Changing a nanobody against a DUF3227 domain-containing protein

The target was a DUF3227 domain-containing protein from a Candidatus Bathyarchaeota archaeon.

Target sequence: MNFIPVKEEEKAVILDKLRETFREVIASSMGSSVCEVVDFYFRMNLGKEPYEALWDNPPAFFDILQRVFGSGTEIFVRLLVDGINRKYGLRYDAEVFMKLMGDKNEESKTRFREILRRIFGSRNLEVK

Starting nanobody, numbered sequentially along the chain: EVQLVESGGGLVQAGGSLRLSCVASGISSNLLLYAWYRQPPGNERDWVATIMARANAYADSVKGRFTVSRDNAKNTLYLQMNSLEPEDTATYYCWDVANRIWGQGTLVTVSS

All structures and binding effects described here were computed rather than measured.

The first variant, M52F, R54Q and V97L, scored far below the start. Binder M52 had rested on the target's hydrophobic V34, V37 and F69, R54 on target R67, and V97 on target M30. The variant could not be placed reliably. A rigid ring at 52 may have fitted that patch poorly.

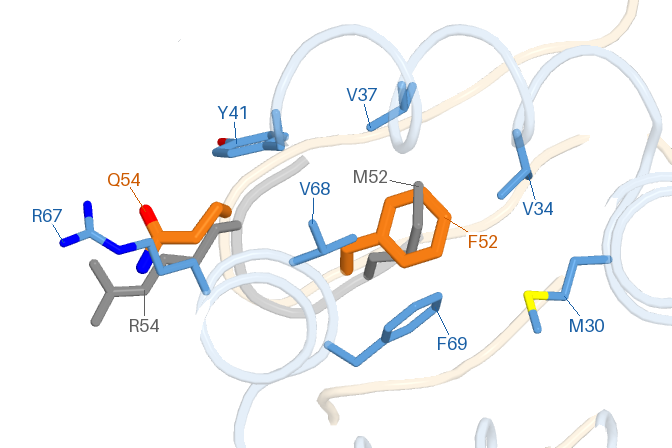
M52F and R54Q near target V34, V37, R67 and F69, with old side chains gray, new ones orange and target residues blue. Only one of the repeated predictions is pictured each time, with dashes for its possible hydrogen bonds; the text follows the consensus of the predictions, so the two can differ.

L32Y, A53R and V97I together also scored far below the start. Binder L32 had touched target S71 and I75, while A53 lay against target F69 and hydrogen-bonded to V68, backbone to backbone. All three replacements added bulk, so crowding was plausible, but no dependable structure emerged to show it.

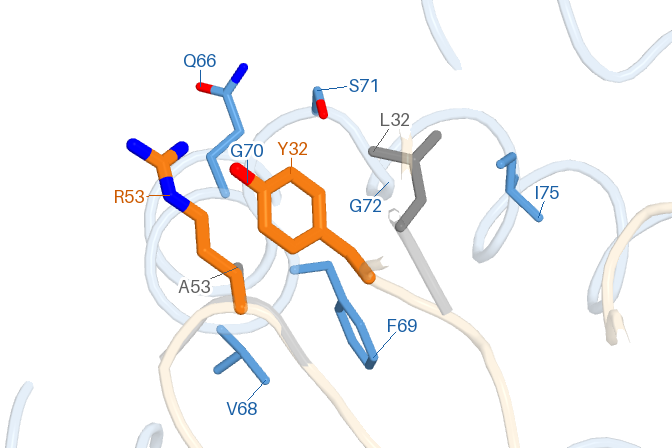
A53R and L32Y near target V68, F69, S71 and I75.

With L33Y, T50L and Y58W, the design scored far below the start, and its placement was uncertain. Binder L33 and T50 had both contacted target M30, with T50 also hydrogen-bonding to its backbone. Leucine lacks threonine's hydroxyl, which may have cost that bond.

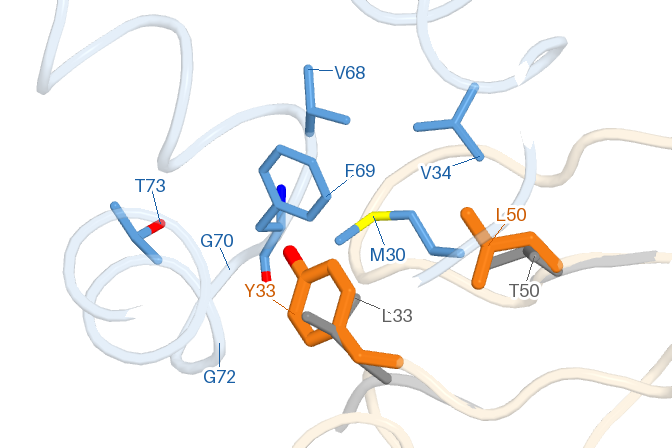
L33Y and T50L laid onto the earlier pose, near target M30, V34 and F69.

A variant carrying L33F, A57V and Y58R scored far below the start. Binder L33 had sat against target M30 and F69, and A57 against target S33 and V34. Larger side chains may not have fitted there, though the model offered no trustworthy new contacts.

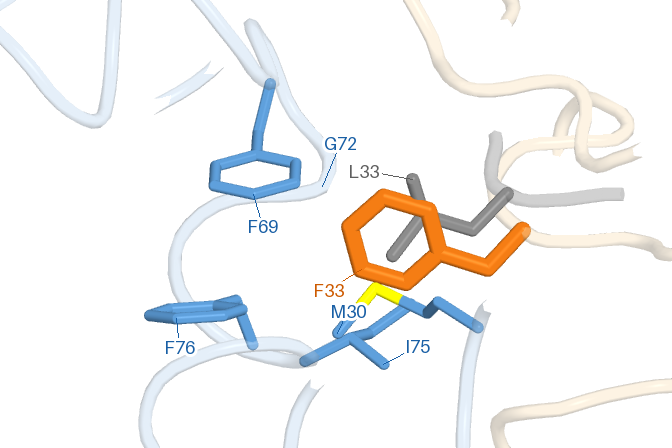
L33F near target M30, F69 and I75.

Combining L32F, Y58M and V97A likewise scored far below the start, with no clear binding arrangement. Shortening binder V97 probably reduced its contact with target M30. Binder Y58 had bonded to target S33 through its backbone, so that contact said little about replacing its side chain.

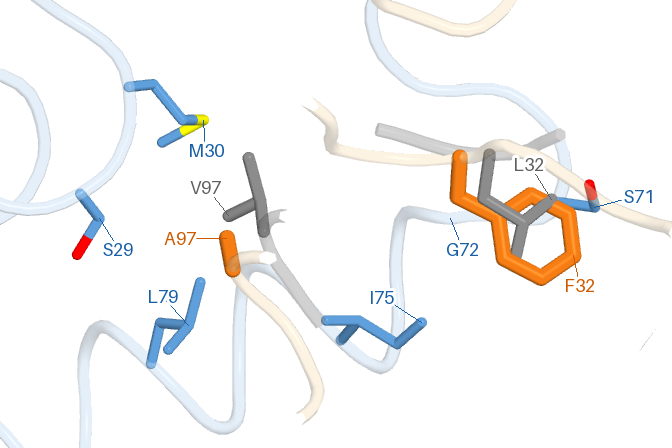
L32F and V97A near target M30, S71 and I75.

The pair L32F and L33N scored below the start. Binder F32 kept the contact with target S71 but lost I75, and binder Y58 lost its bond to target S33. N33 still touched target M30 and F69 and added a hydrogen bond to the F69 backbone. That gain apparently fell short, perhaps because burying an amide means giving up its bonds to water.

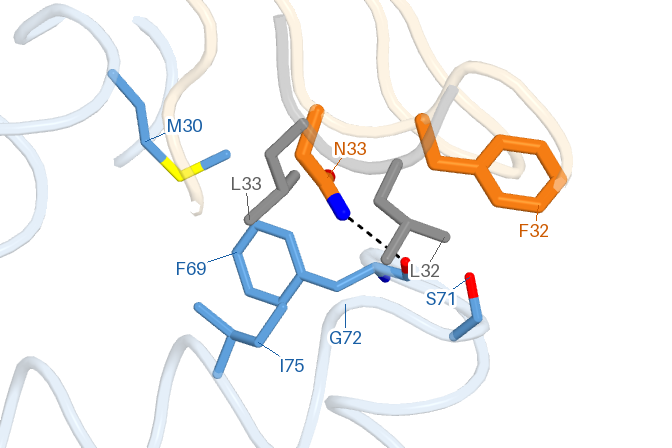
L33N and L32F near target M30, F69, S71 and I75.

R54L, A55G and R100K scored far below the start. Binder R54 had leaned on target R67, A55 had only grazed the target, and R100 had formed a salt bridge with target D82. Lysine keeps the charge but has a shorter reach and fewer hydrogen-bond donors. Without a reliable structure, the cause stayed open.

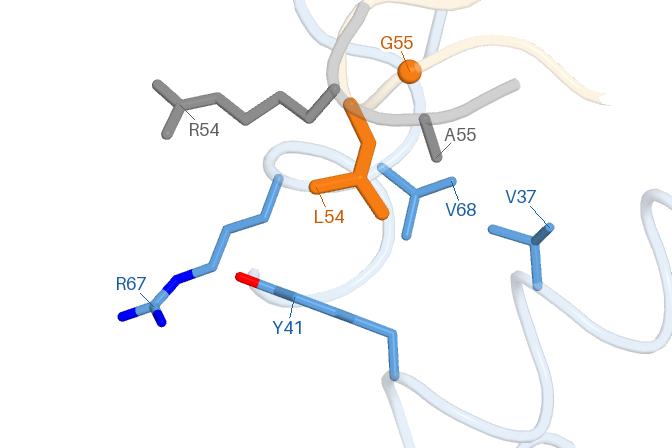
R54L and A55G near target Y41, R67 and V68.

M52L, A53L and A98G scored above the start, and all three were carried forward. Binder L52 kept target V34, V37 and F69 and added V68. L53 preserved the backbone bond to target V68 and lay against R67 and G70 instead of F69. Meanwhile, G98 drew back from target I75, and binder R54 lost its hydrogen bonds and its packing on target R67. A better fit of the two CDR2 leucines may have outweighed those losses, although no change was tested alone.

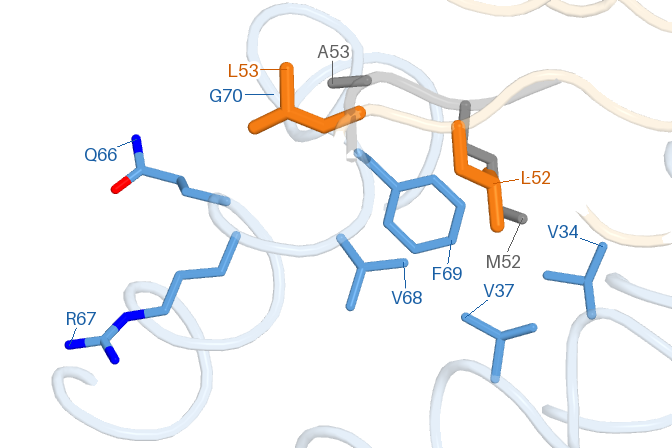
M52L and A53L near target V34, V37, R67, V68 and F69.

Added to that design, T50L, A57M and R100Y scored far below it and left the complex poorly defined. They removed the hydroxyl beside target M30, lengthened a small residue facing target S33 and V34, and took away the charge paired with target D82. Any of these could have hurt.

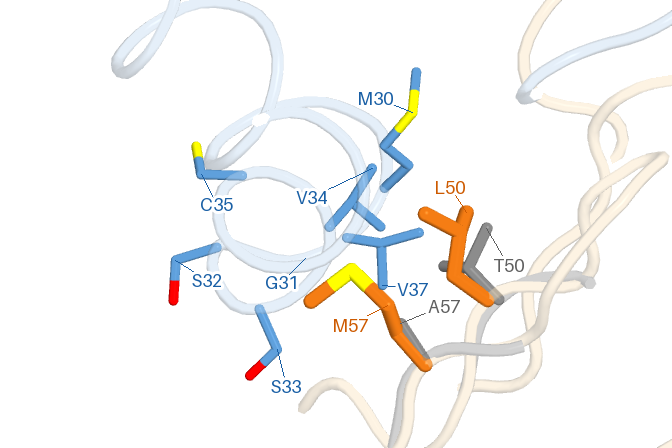
A57M and T50L laid onto the earlier pose, near target M30, S33 and V34.

The variant with L32P, R54G and W95Y scored above the best design so far and replaced it. Binder P32 touched target G72 as well as S71 and I75, and its ring may have steadied CDR1. R54G removed an arginine that by then made little contact and sat near the like-charged target R67. Y95 lost tryptophan's hydrogen bond to the target S29 backbone, but binder framework residue Y37 gained one, possibly because the smaller ring made room.

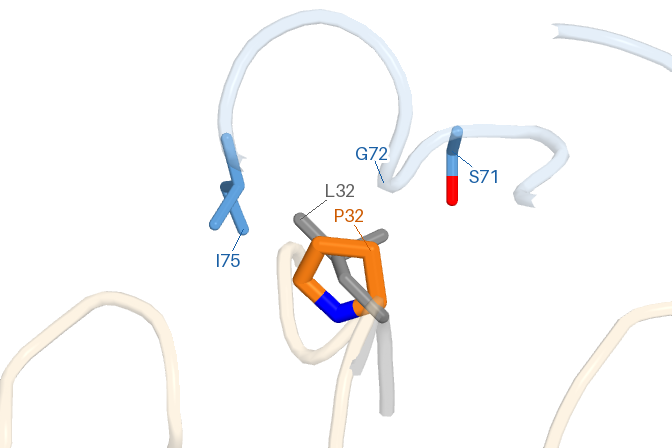
L32P near target S71, G72 and I75.

P32L, Y95W and G98A, each restoring a starting residue, scored far below the best design so far. Binder W95 regained its bond to target S29, and A98 its contact with target I75. However, position 32 lost target G72, binder L33 lost target M30, and binder Y37 lost its bond to S29. The recovered contacts seemed worth less than those surrendered.

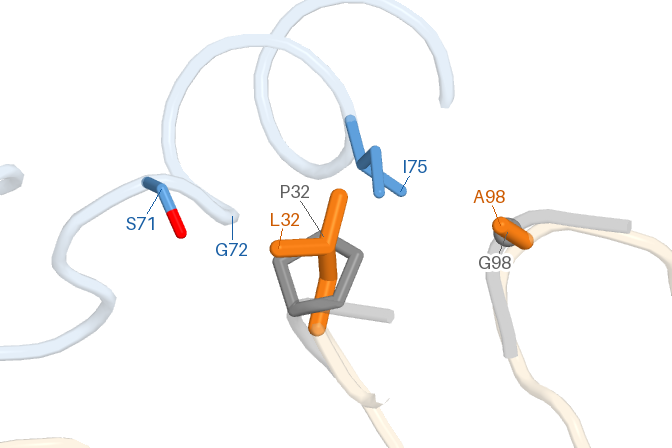
P32L and G98A near target S71, G72 and I75.

L52G with L53I scored far below the best design so far and yielded no credible placement. Glycine removed the side chain covering target V34, V37, V68 and F69, a likely cost. Isoleucine branches close to the backbone and might also have disturbed the bond to target V68.

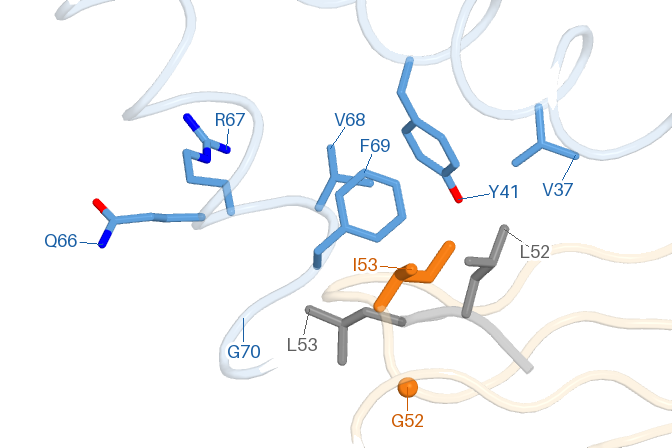
L53I and L52G near target V37, V68, F69 and G70.

Next, L33N, L53H and V97T scored far below the best design so far. Binder L33 had been touching target M30, F69 and I75, L53 target R67 and G70, and V97 target S29. Making all three more polar plausibly spoiled this packing, though the new contacts could not be established.

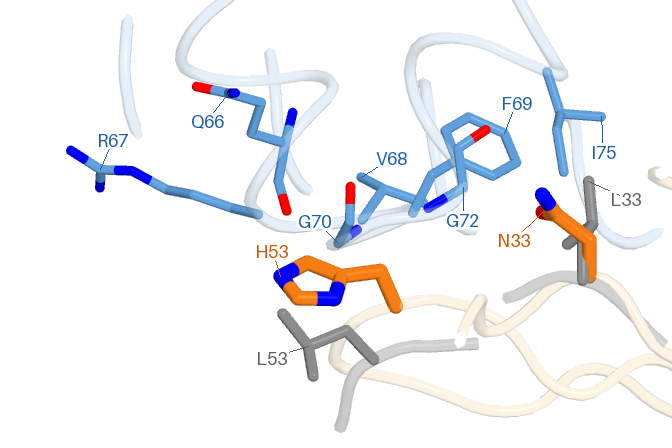
L53H and L33N laid onto the earlier pose, near target R67, F69, G70 and I75.

Y34M and A55G scored above the best design so far and were kept. Binder position 34 had no stable target contact before or after, so any effect was presumably indirect. G55 gave up alanine's contact with target Y41, while the backbone of neighbouring G54 gained hydrogen bonds to target Y41 and V68. Two consecutive glycines may have let CDR2 bend into that position. Some packing was lost: binder L33 left target I75, L52 left V68, and L53 left R67.

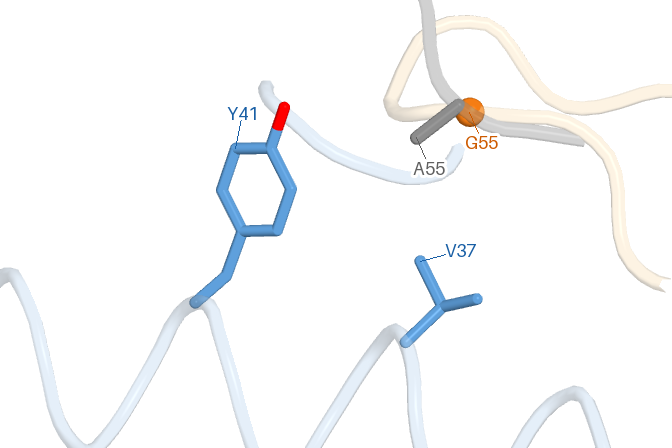
A55G near target V37 and Y41.

On this background, G54R and G98L scored far below the best design so far, with no settled arrangement. Binder G54 had supplied backbone bonds to target Y41 and V68, while G98 only brushed target I75. Glycine allows backbone angles that other residues resist, and either loop may have needed that freedom.

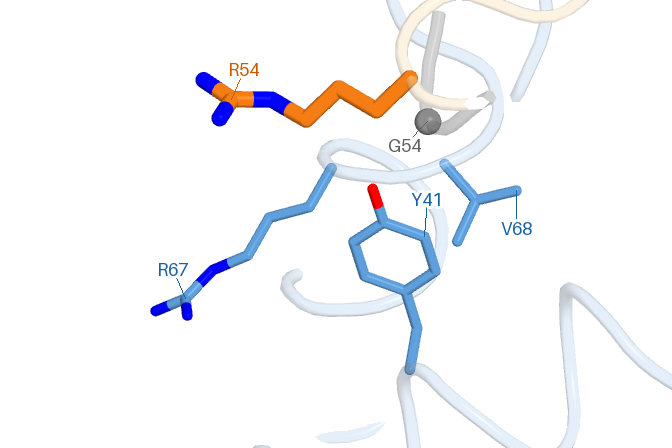
G54R, from the variant with G98L, near target Y41, R67 and V68.

Pairing G54R with G98A also scored far below the best design so far. Binder R54 rested on target Y41, but the backbone bonds to Y41 and V68 were gone. Contact between A98 and target I75, and a new salt bridge from binder K63 to target E36, did not compensate. Arginine had made those backbone bonds in the starting design, so its fit probably depended on the surrounding loop.

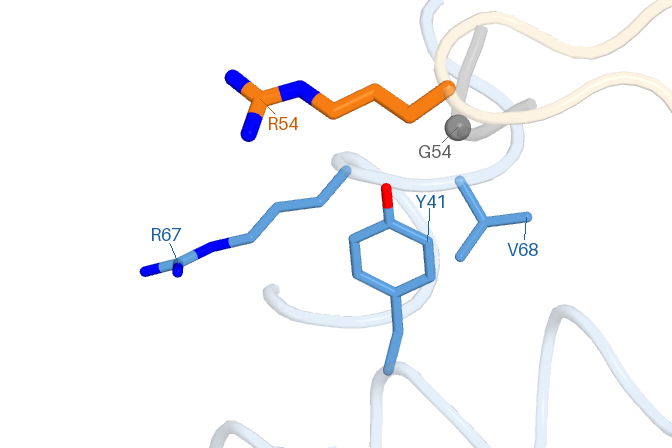
G54R, from the variant with G98A, near target Y41, R67 and V68.

With T50V and G55Y, the variant scored far below the best design so far and could not be positioned with confidence. Valine mimics threonine's shape but offers no hydroxyl to the target M30 backbone. Tyrosine put a large ring where glycine had skimmed target V37, and may have distorted the loop.

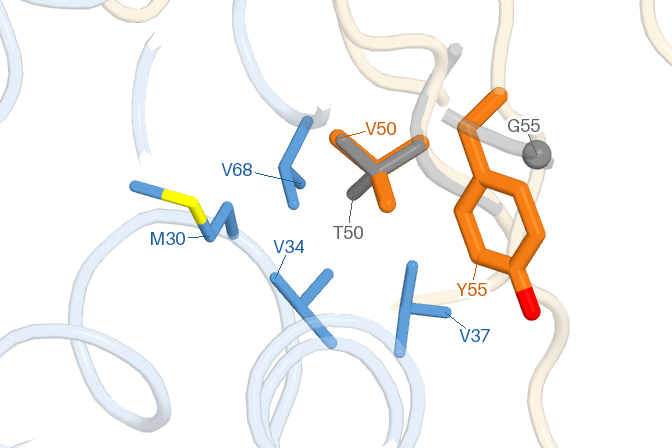
G55Y and T50V laid onto the earlier pose, near target M30, V34 and V37.

L52P and Y95H scored far below the best design so far. Binder L52 had covered target V34, V37 and F69, whereas Y95 scarcely reached target S29. Proline could have both reduced that cover and strained the backbone, but the modelled complex was too uncertain to tell.

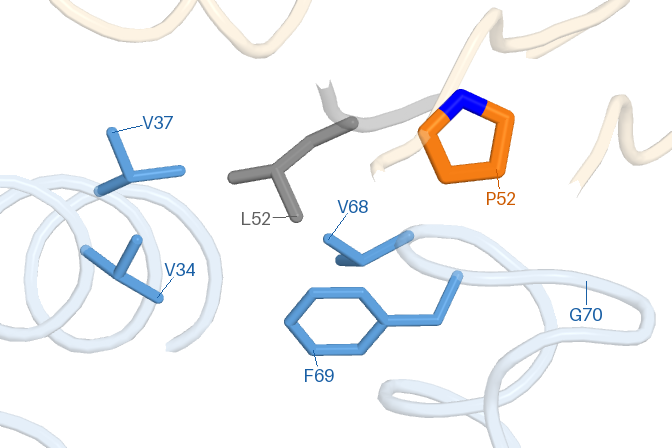
L52P near target V34, V37 and F69.

The best design overall carried L32P, Y34M, M52L, A53L, R54G, A55G, W95Y and A98G. It scored far above the start, with a confidently predicted interface.

Final sequence: EVQLVESGGGLVQAGGSLRLSCVASGISSNLPLMAWYRQPPGNERDWVATILLGGNAYADSVKGRFTVSRDNAKNTLYLQMNSLEPEDTATYYCYDVGNRIWGQGTLVTVSS

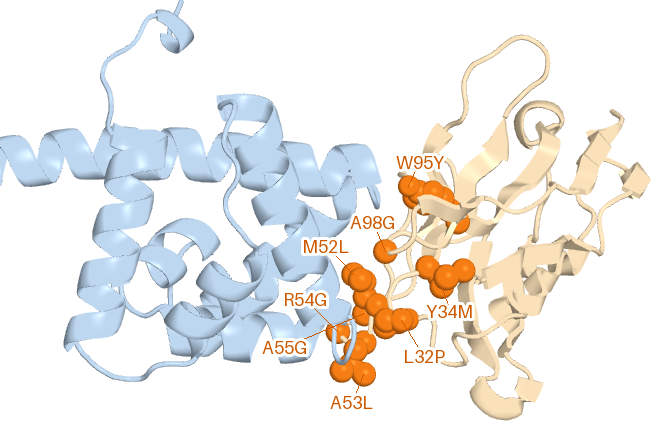
The whole final complex, with the target pale blue, the binder pale orange and side chains that differ from the start as orange spheres.

The predictions favored moderately sized nonpolar side chains on this target: binder P32 on target S71, G72 and I75, L33 on target M30 and F69, L52 on target V34, V37 and F69, and L53 on target G70. Binder A57 and V97 filled in against target V34 and M30, respectively.

They also favored hydrogen bonds to the target's backbone, from binder Y37 to S29, W47 and T50 to M30, and the backbones of L53 and G54 to V68. Binder Y58 kept its bond to target S33, and R100 its salt bridge with target D82. Glycine suited binder positions 54, 55 and 98, alongside tyrosine at 95.

Since changes always came in groups, the cautions remained inferences. The predictions disfavored variants with aromatic rings at binder positions 32, 33 or 52, a polar residue at 33, no hydroxyl at 50, glycine or proline at 52, or side chains added back to those loop glycines.